The target was an antibiotic biosynthesis monooxygenase from Actinomycetes.

Target sequence: MYEEVTMTGDAAAPGSAHALINRLTTKPGQRGRVVEILIESGRRFDDNPACLLYLVTEAADDPDVIWVTDLWTSRQEHQTALADPALRPYIEQAMPLLVGMPEQIPVRPVGGKTPLAGM

Starting nanobody, numbered sequentially along the chain like the target: QVQLQESGGGLVQAGGSLRLSCAASGSIFSSDIMGWYRQAPGKEREFVAAISTEGSTNYADSVKGRFTISRDNAKNTVYLQMNSLKPEDTAVYYCAVLRLEEGLKGYWGQGTQVTVSS

In silico complex, binder last:
Amino acid sequence: MYEEVTMTGDAAAPGSAHALINRLTTKPGQRGRVVEILIESGRRFDDNPACLLYLVTEAADDPDVIWVTDLWTSRQEHQTALADPALRPYIEQAMPLLVGMPEQIPVRPVGGKTPLAGM
Amino acid sequence: QVQLQESGGGLVQAGGSLRLSCAASGSIFSSDIMGWYRQAPGKEREFVAAISTEGSTNYADSVKGRFTISRDNAKNTVYLQMNSLKPEDTAVYYCAVLRLEEGLKGYWGQGTQVTVSS
């Protein structure tokens, strides 16, 4: 059980930070629409200091694949943010456009240059 | 941890009905969305229907008006009533849970075969 660590800015301690890489596969022709949904829903994180990175990327070699990379100060803060009922309508819009559930790649952040805002 | 067990698949004539069940074991969160996807041979898996804990439903256009999703929260079981079945509904049907608090983690059942003969 991880204990949450108080952070100041984007230099979260690597052992307590929480990271996720999600692979979403869309129906043909629907990637652009799902990207729009992901970006709009992610605006819920704009003022959340526990969200250090929310990056939506399109796979360069597969036109139906999106990669979403998240970095959070703790697992608990991530769980709290994702429990926001305001996110549910976006998930409901996206589900019919996907060929399955997101595939989550477990990762543990260990260090590196912190993510930059405004990418 | 969620484990999902589907039942109710089988062979049915076109125009007939089947009811699929999916029992979830383990903890179900109030934010979890439960539902069904299906995959026909040689085709991509596709969304069928989903239901929230509060009973809000969402259906693929191809099944609207013919399929009804429901859930029994006390039993952590979701149902798919499939009426007016067509040969194009032939697929393996997968029960699914999407857990928001785990970063949209998906849990899948093993699948149950539905075959609709013409």

All structures and effects on binding described here were computed, not measured.

The first mutant combined Ser31Glu in CDR1, Ser52Tyr in CDR2 and Ala96Ile in CDR3, and gave a predicted gain. Ser52 had only grazed the target, whereas the tyrosine lay against helical target residues Glu92 and Met95. Ile96, like the alanine, touched target Met101, and Glu31 had no stable partner. Better nonpolar packing was a plausible cause, though the mutations were not separated. This mutant became the baseline.

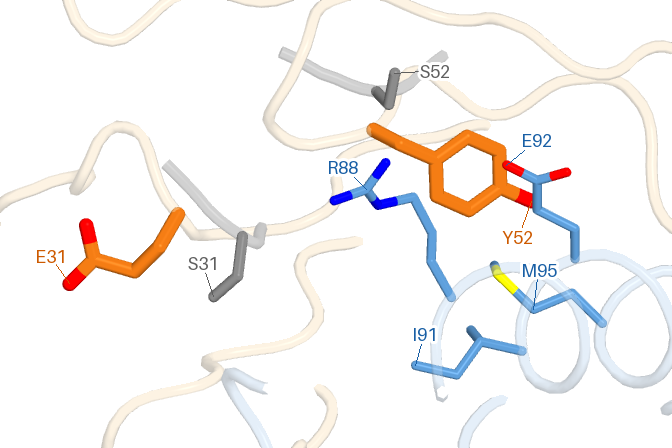
Ser52Tyr and Ser31Glu near target Arg88, Glu92 and Met95, with old side chains gray, new ones orange and target residues blue. Each close-up shows one of several predicted models, with close polar atoms joined by dashes; only those that persist from model to model count as bonds in the text.

Leu98Met with Glu101Pro, both in CDR3, produced a large predicted loss. Leu98 had rested against target Met95 and Met101, and the backbone of Glu101 had hydrogen-bonded to target Gln79. The mutant could not be placed reliably, so any explanation was tentative, but proline restricts a loop and lacks a backbone NH.

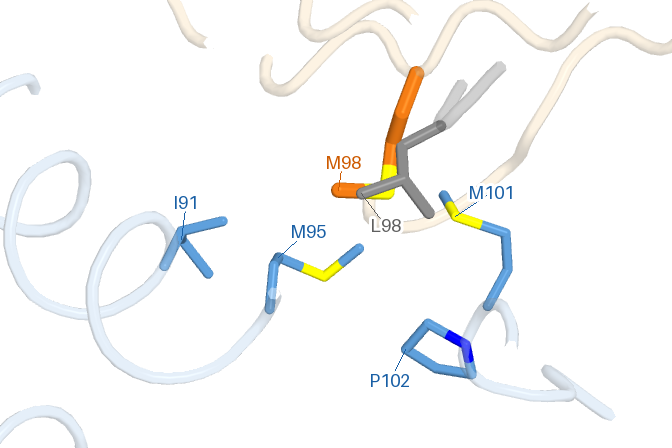
Leu98Met near target Ile91, Met95, Met101 and Pro102.

The CDR3 mutant Ile96Ala, Leu104Gly and Gly106Pro ranked far lower. Ala96 still reached target Met101, and Pro106 joined it. Glycine, however, gave up the leucine's contact with target Ile91, while binder Leu98 and Leu100 lost helix contacts. Removing hydrophobic bulk may have left the loop poorly supported.

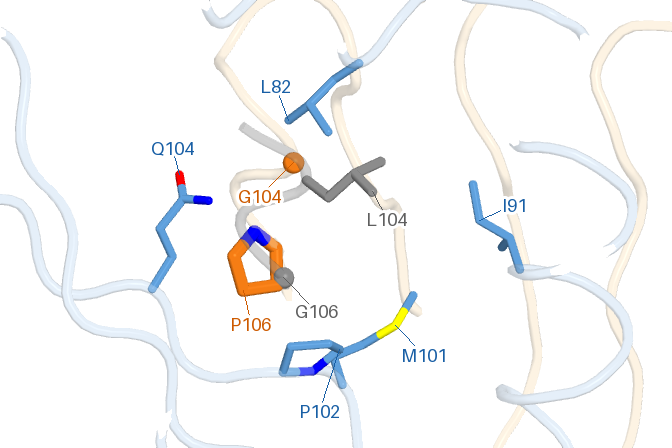
Gly106Pro and Leu104Gly near target Leu82, Ile91, Met101 and Gln104.

Glu54Gln and Asn58Met in CDR2, together with Gly103Asp in CDR3, were computed to be about neutral. Asp103 added hydrogen bonds to target His18 and His78 and a salt bridge to target Arg75. Meanwhile, Gln54 gave up a salt bridge to target Arg88, and Met58 replaced a hydrogen bond to the target's Glu92 backbone with packing. These changes may have offset one another, and the baseline was kept.

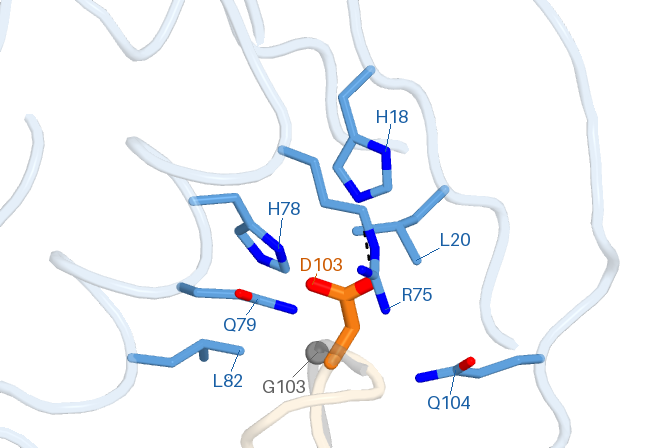
Gly103Asp among target His18, Leu20, Arg75 and His78.

Tyr52Ile with Gly106Arg made a poorer predicted binder. Ile52 kept the tyrosine's partners and added target Ile91, and Arg106 hydrogen-bonded to the target backbone at Met101 and Pro102. But the nanobody shifted, and its framework Tyr37 lost its hold on target Met95, Val99 and Gly100. The new contacts apparently did not compensate.

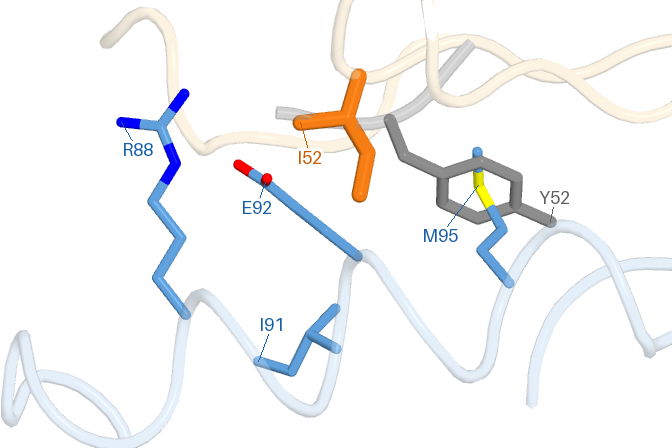
Tyr52Ile near target Ile91, Glu92 and Met95, with the old binder superimposed on the new pose.

The double reversion Tyr52Ser and Ile96Ala was computed to be strongly unfavorable. Serine no longer covered target Met95 and only brushed target Glu92, while alanine still touched target Met101. Because Glu31 remained, the earlier gain probably came from one or both larger side chains.

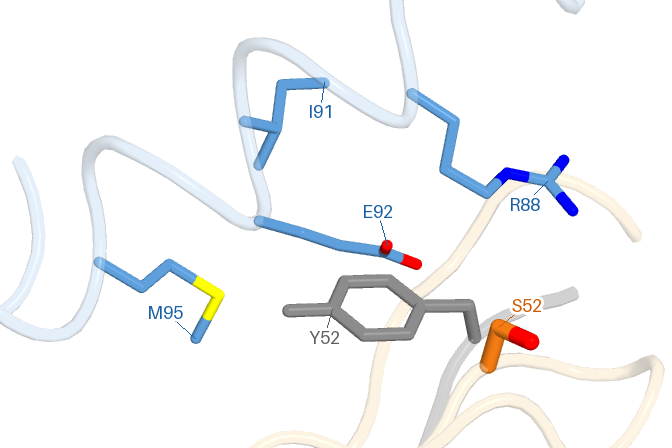
Tyr52Ser near target Arg88, Ile91, Glu92 and Met95.

Thr53Asp in CDR2 with Glu101Tyr left the ranking essentially unchanged, and neither was retained. Asp53 formed a salt bridge with target Arg88, which threonine had scarcely reached. Tyr101 preserved the backbone hydrogen bond to target Gln79 and also lay against that residue. Binder Leu98 and Leu100 lost helix contacts, perhaps canceling these additions.

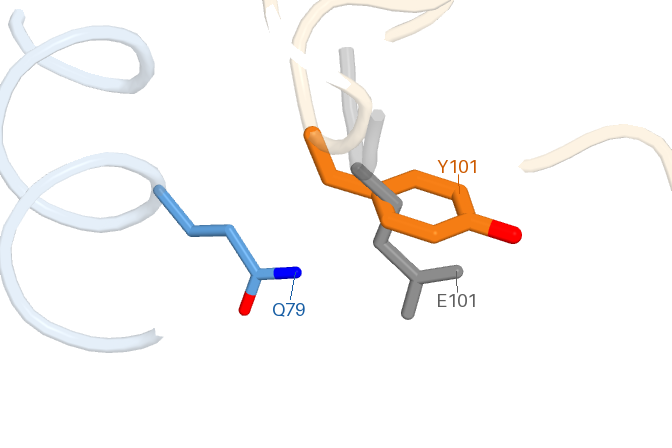
Glu101Tyr beside target Gln79.

A large predicted loss followed Asn58Val, Leu98Gln and Gly103His. No dependable complex emerged, so contacts could not identify the cause. One possibility was that polar glutamine suited the target's Met95 and Met101 poorly, although histidine might also have crowded the site where Gly103 had bonded to target Gln104.

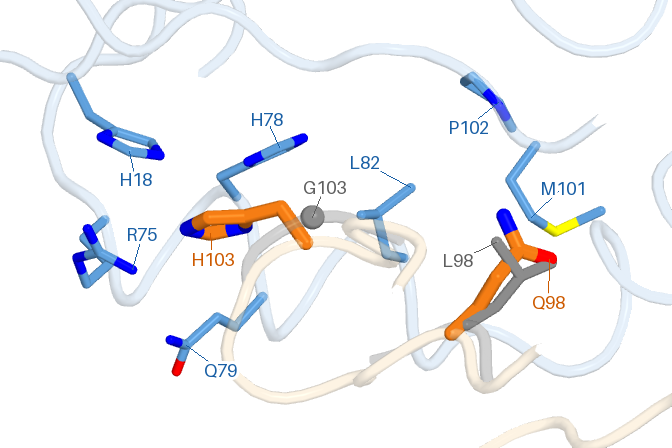
Gly103His and Leu98Gln superimposed on the baseline pose, near target His18, His78 and Met101.

Gly103Gln with Leu104Ala ranked lower. Gln103 kept the backbone bond to target Gln104 and leaned on target Leu20 and His78, without adding hydrogen bonds. Ala104 fell short of target Ile91, and binder Leu98 and Leu100 again lost helix contacts, suggesting that Leu104 helped seat the loop.

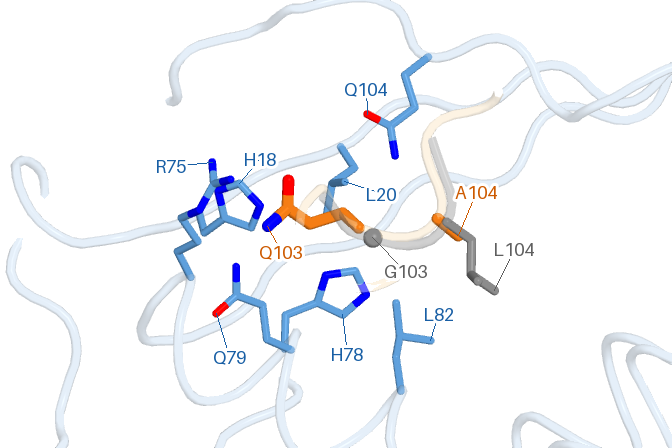
Gly103Gln and Leu104Ala near target Leu20, His78, Leu82 and Gln104.

Glu54Asn and Ser56Asp in CDR2, with Glu102Ser in CDR3, yielded a much poorer predicted binder. Neither Asn54 nor Asp56 engaged the target consistently, and Ser102 lost the backbone hydrogen bond to target Gln104. Binder Glu31 took over the salt bridge to target Arg88, but with both mutated loops losing contacts, this was apparently insufficient.

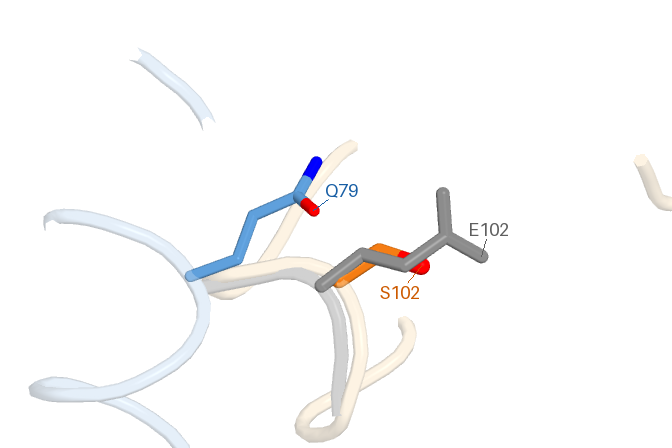
Glu102Ser near target Gln79, with the old binder superimposed on the new pose.

The combination of Glu54Ser, Ile96Ala and Leu104Phe was computed to be highly unfavorable. Phe104 touched target Leu82 as well as Ile91, yet Ser54 could not form the salt bridge to target Arg88, and binder Ala50 and Leu98 came away from target Met95. A larger ring may have disturbed the fit, but the smaller residue at 96 was also suspect.

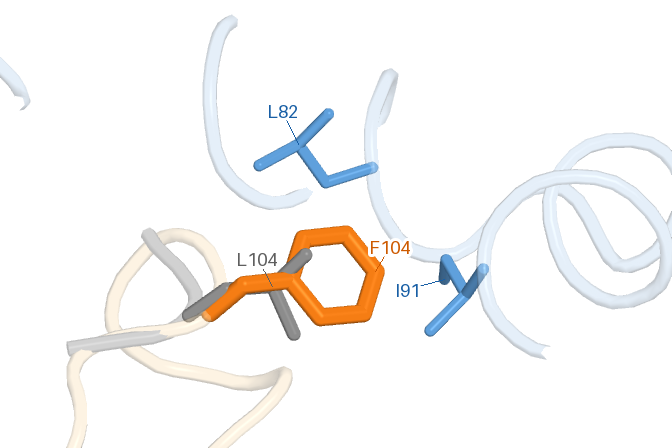
Leu104Phe beside target Leu82 and Ile91.

Tyr52His with Leu98Asn gave a predicted loss. His52 lay against target Arg88 instead of Glu92 and Met95. Asn98 kept target Met101 but also left Met95, and binder Gly103 lost its bond to target Gln104. These more polar replacements probably made poorer cover for the methionine, even though binder Ile33 now touched it.

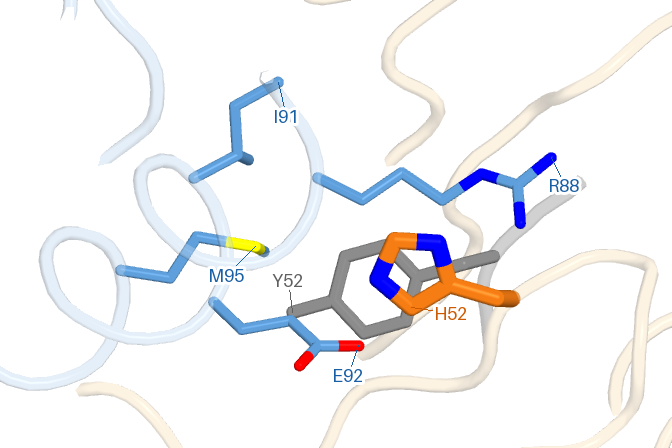
Tyr52His near target Arg88, Glu92 and Met95.

The mutant carrying Thr53Ser, Glu54Asp and Leu104Thr ranked below the baseline. Asp54 preserved the salt bridge to target Arg88, and Ser53, like threonine, hardly made contact. Thr104 lost the packing against target Ile91, while binder Tyr52 and Leu98 lost target Met95. Weaker hydrophobic contact therefore seemed a likelier cause than charge pairing.

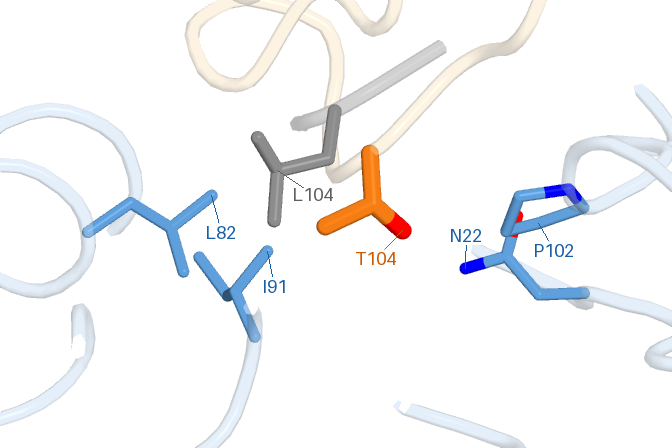
Leu104Thr near target Asn22, Leu82, Ile91 and Pro102.

Ala50Pro, Ser56Asp and Asn58Met, all in CDR2, ranked far lower. Pro50 still touched target Met95, but binder Tyr52 no longer did. Asp56 formed a salt bridge with target Arg88 while sitting near the like charge of target Glu92, and Met58 lost the hydrogen bond to that glutamate's backbone. Charge repulsion or strain from proline could have contributed.

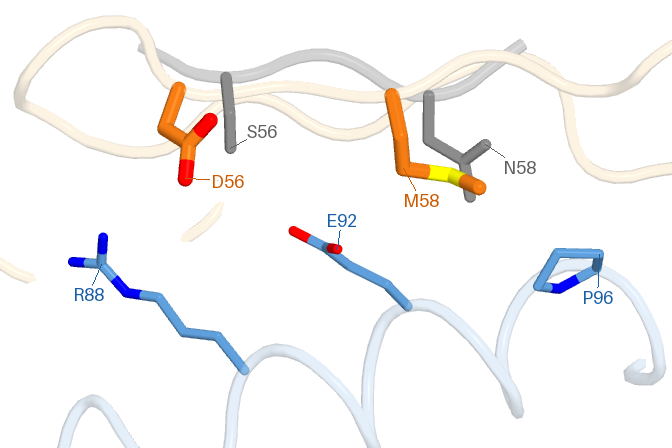
Asn58Met and Ser56Asp near target Arg88, Glu92 and Pro96.

Asn58Gly with Gly103Asn made a better predicted binder. Asn103 retained the backbone bond to target Gln104, hydrogen-bonded to target Arg75 and His78, and rested against target Gln79. Its short amide, able to both donate and accept hydrogen bonds, seemed well suited to this polar site. Gly58 gave up the bond to target Glu92, and framework Arg45 gained one to the target's Val99 backbone. The effects were not separated, and both mutations entered the baseline.

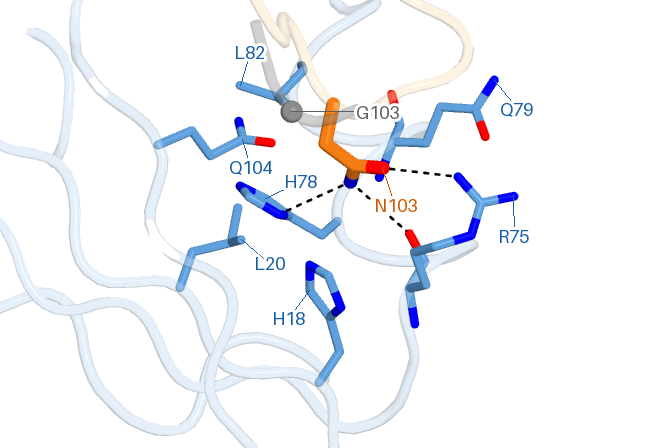
Gly103Asn among target Arg75, His78, Gln79 and Gln104.

Against this new baseline, Ile96Ala with Asn103Gly was computed to be unfavorable. Glycine kept the backbone bond to target Gln104 but lost the asparagine's other contacts, while Ala96 still touched target Met101. The result was consistent with a useful role for Asn103, although every earlier return to Ala96 had also accompanied a predicted loss.

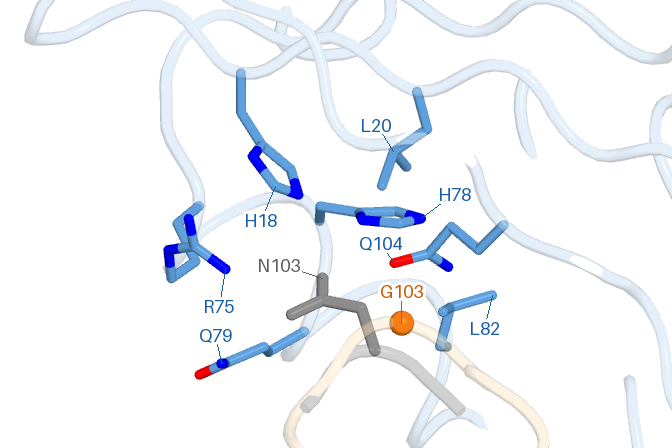
Asn103Gly near target Arg75, His78, Gln79 and Gln104.

Thr53Ser with Glu54Ser ranked about level with the baseline and was not adopted. Ser54 lost the salt bridge to target Arg88, but Ser53 hydrogen-bonded to that arginine, and the backbones of binder Leu100 and Glu101 bonded to target Gln79. The salt bridge thus appeared replaceable in this setting.

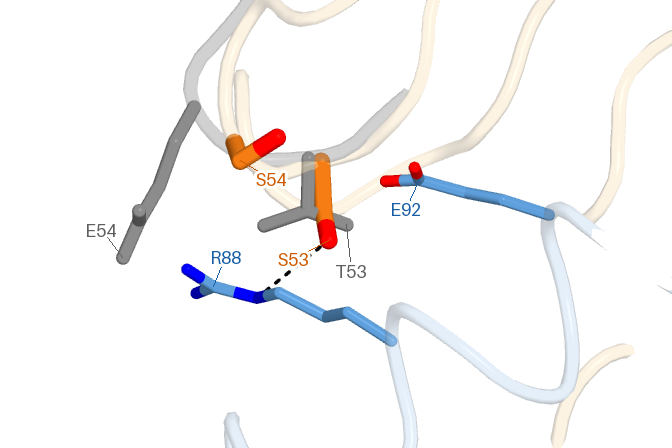
Glu54Ser and Thr53Ser near target Arg88 and Glu92.

The best design carried Ser31Glu, Ser52Tyr, Asn58Gly, Ala96Ile and Gly103Asn. It ranked far higher than the starting nanobody, with a confidently modeled interface.

Final sequence: QVQLQESGGGLVQAGGSLRLSCAASGSIFSEDIMGWYRQAPGKEREFVAAIYTEGSTGYADSVKGRFTISRDNAKNTVYLQMNSLKPEDTAVYYCIVLRLEENLKGYWGQGTQVTVSS

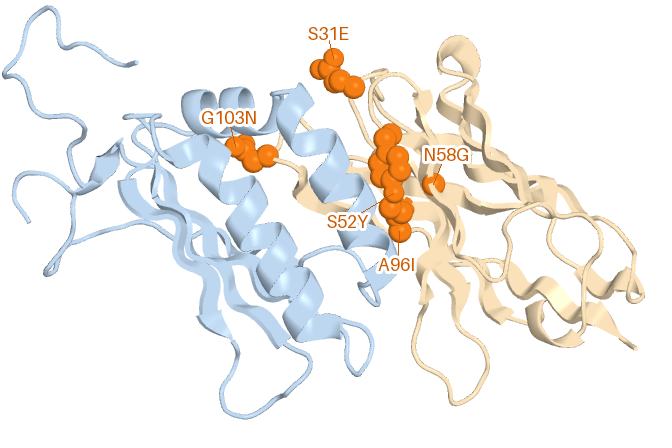
The whole final complex, with the target pale blue, the binder pale orange and side chains that differ from the start as orange spheres.

Overall, the predictions favored hydrophobic cover for the target's Met95, Met101 and Leu82. On the binder, this meant tyrosine at 52, isoleucine at 96 and leucines at 98 and 104, supported by Ile33, Leu100 and framework Tyr37, Phe47 and Trp108. At the polar site around target Arg75 and His78, they favored a short amide at binder position 103, with its backbone bonded to target Gln104. Target Arg88 paired with binder Glu54, but neutral residues could be tolerated there, and new salt bridges did not ensure a predicted gain.

The predictions argued against shrinking binder residue 96, replacing Tyr52, Leu98 or Leu104 with the alternatives tried, placing aspartate at 56 near target Glu92, or introducing proline at binder positions 50, 101 or 106. Because every mutant combined mutations, these preferences remained inferences, best supported where a pattern recurred.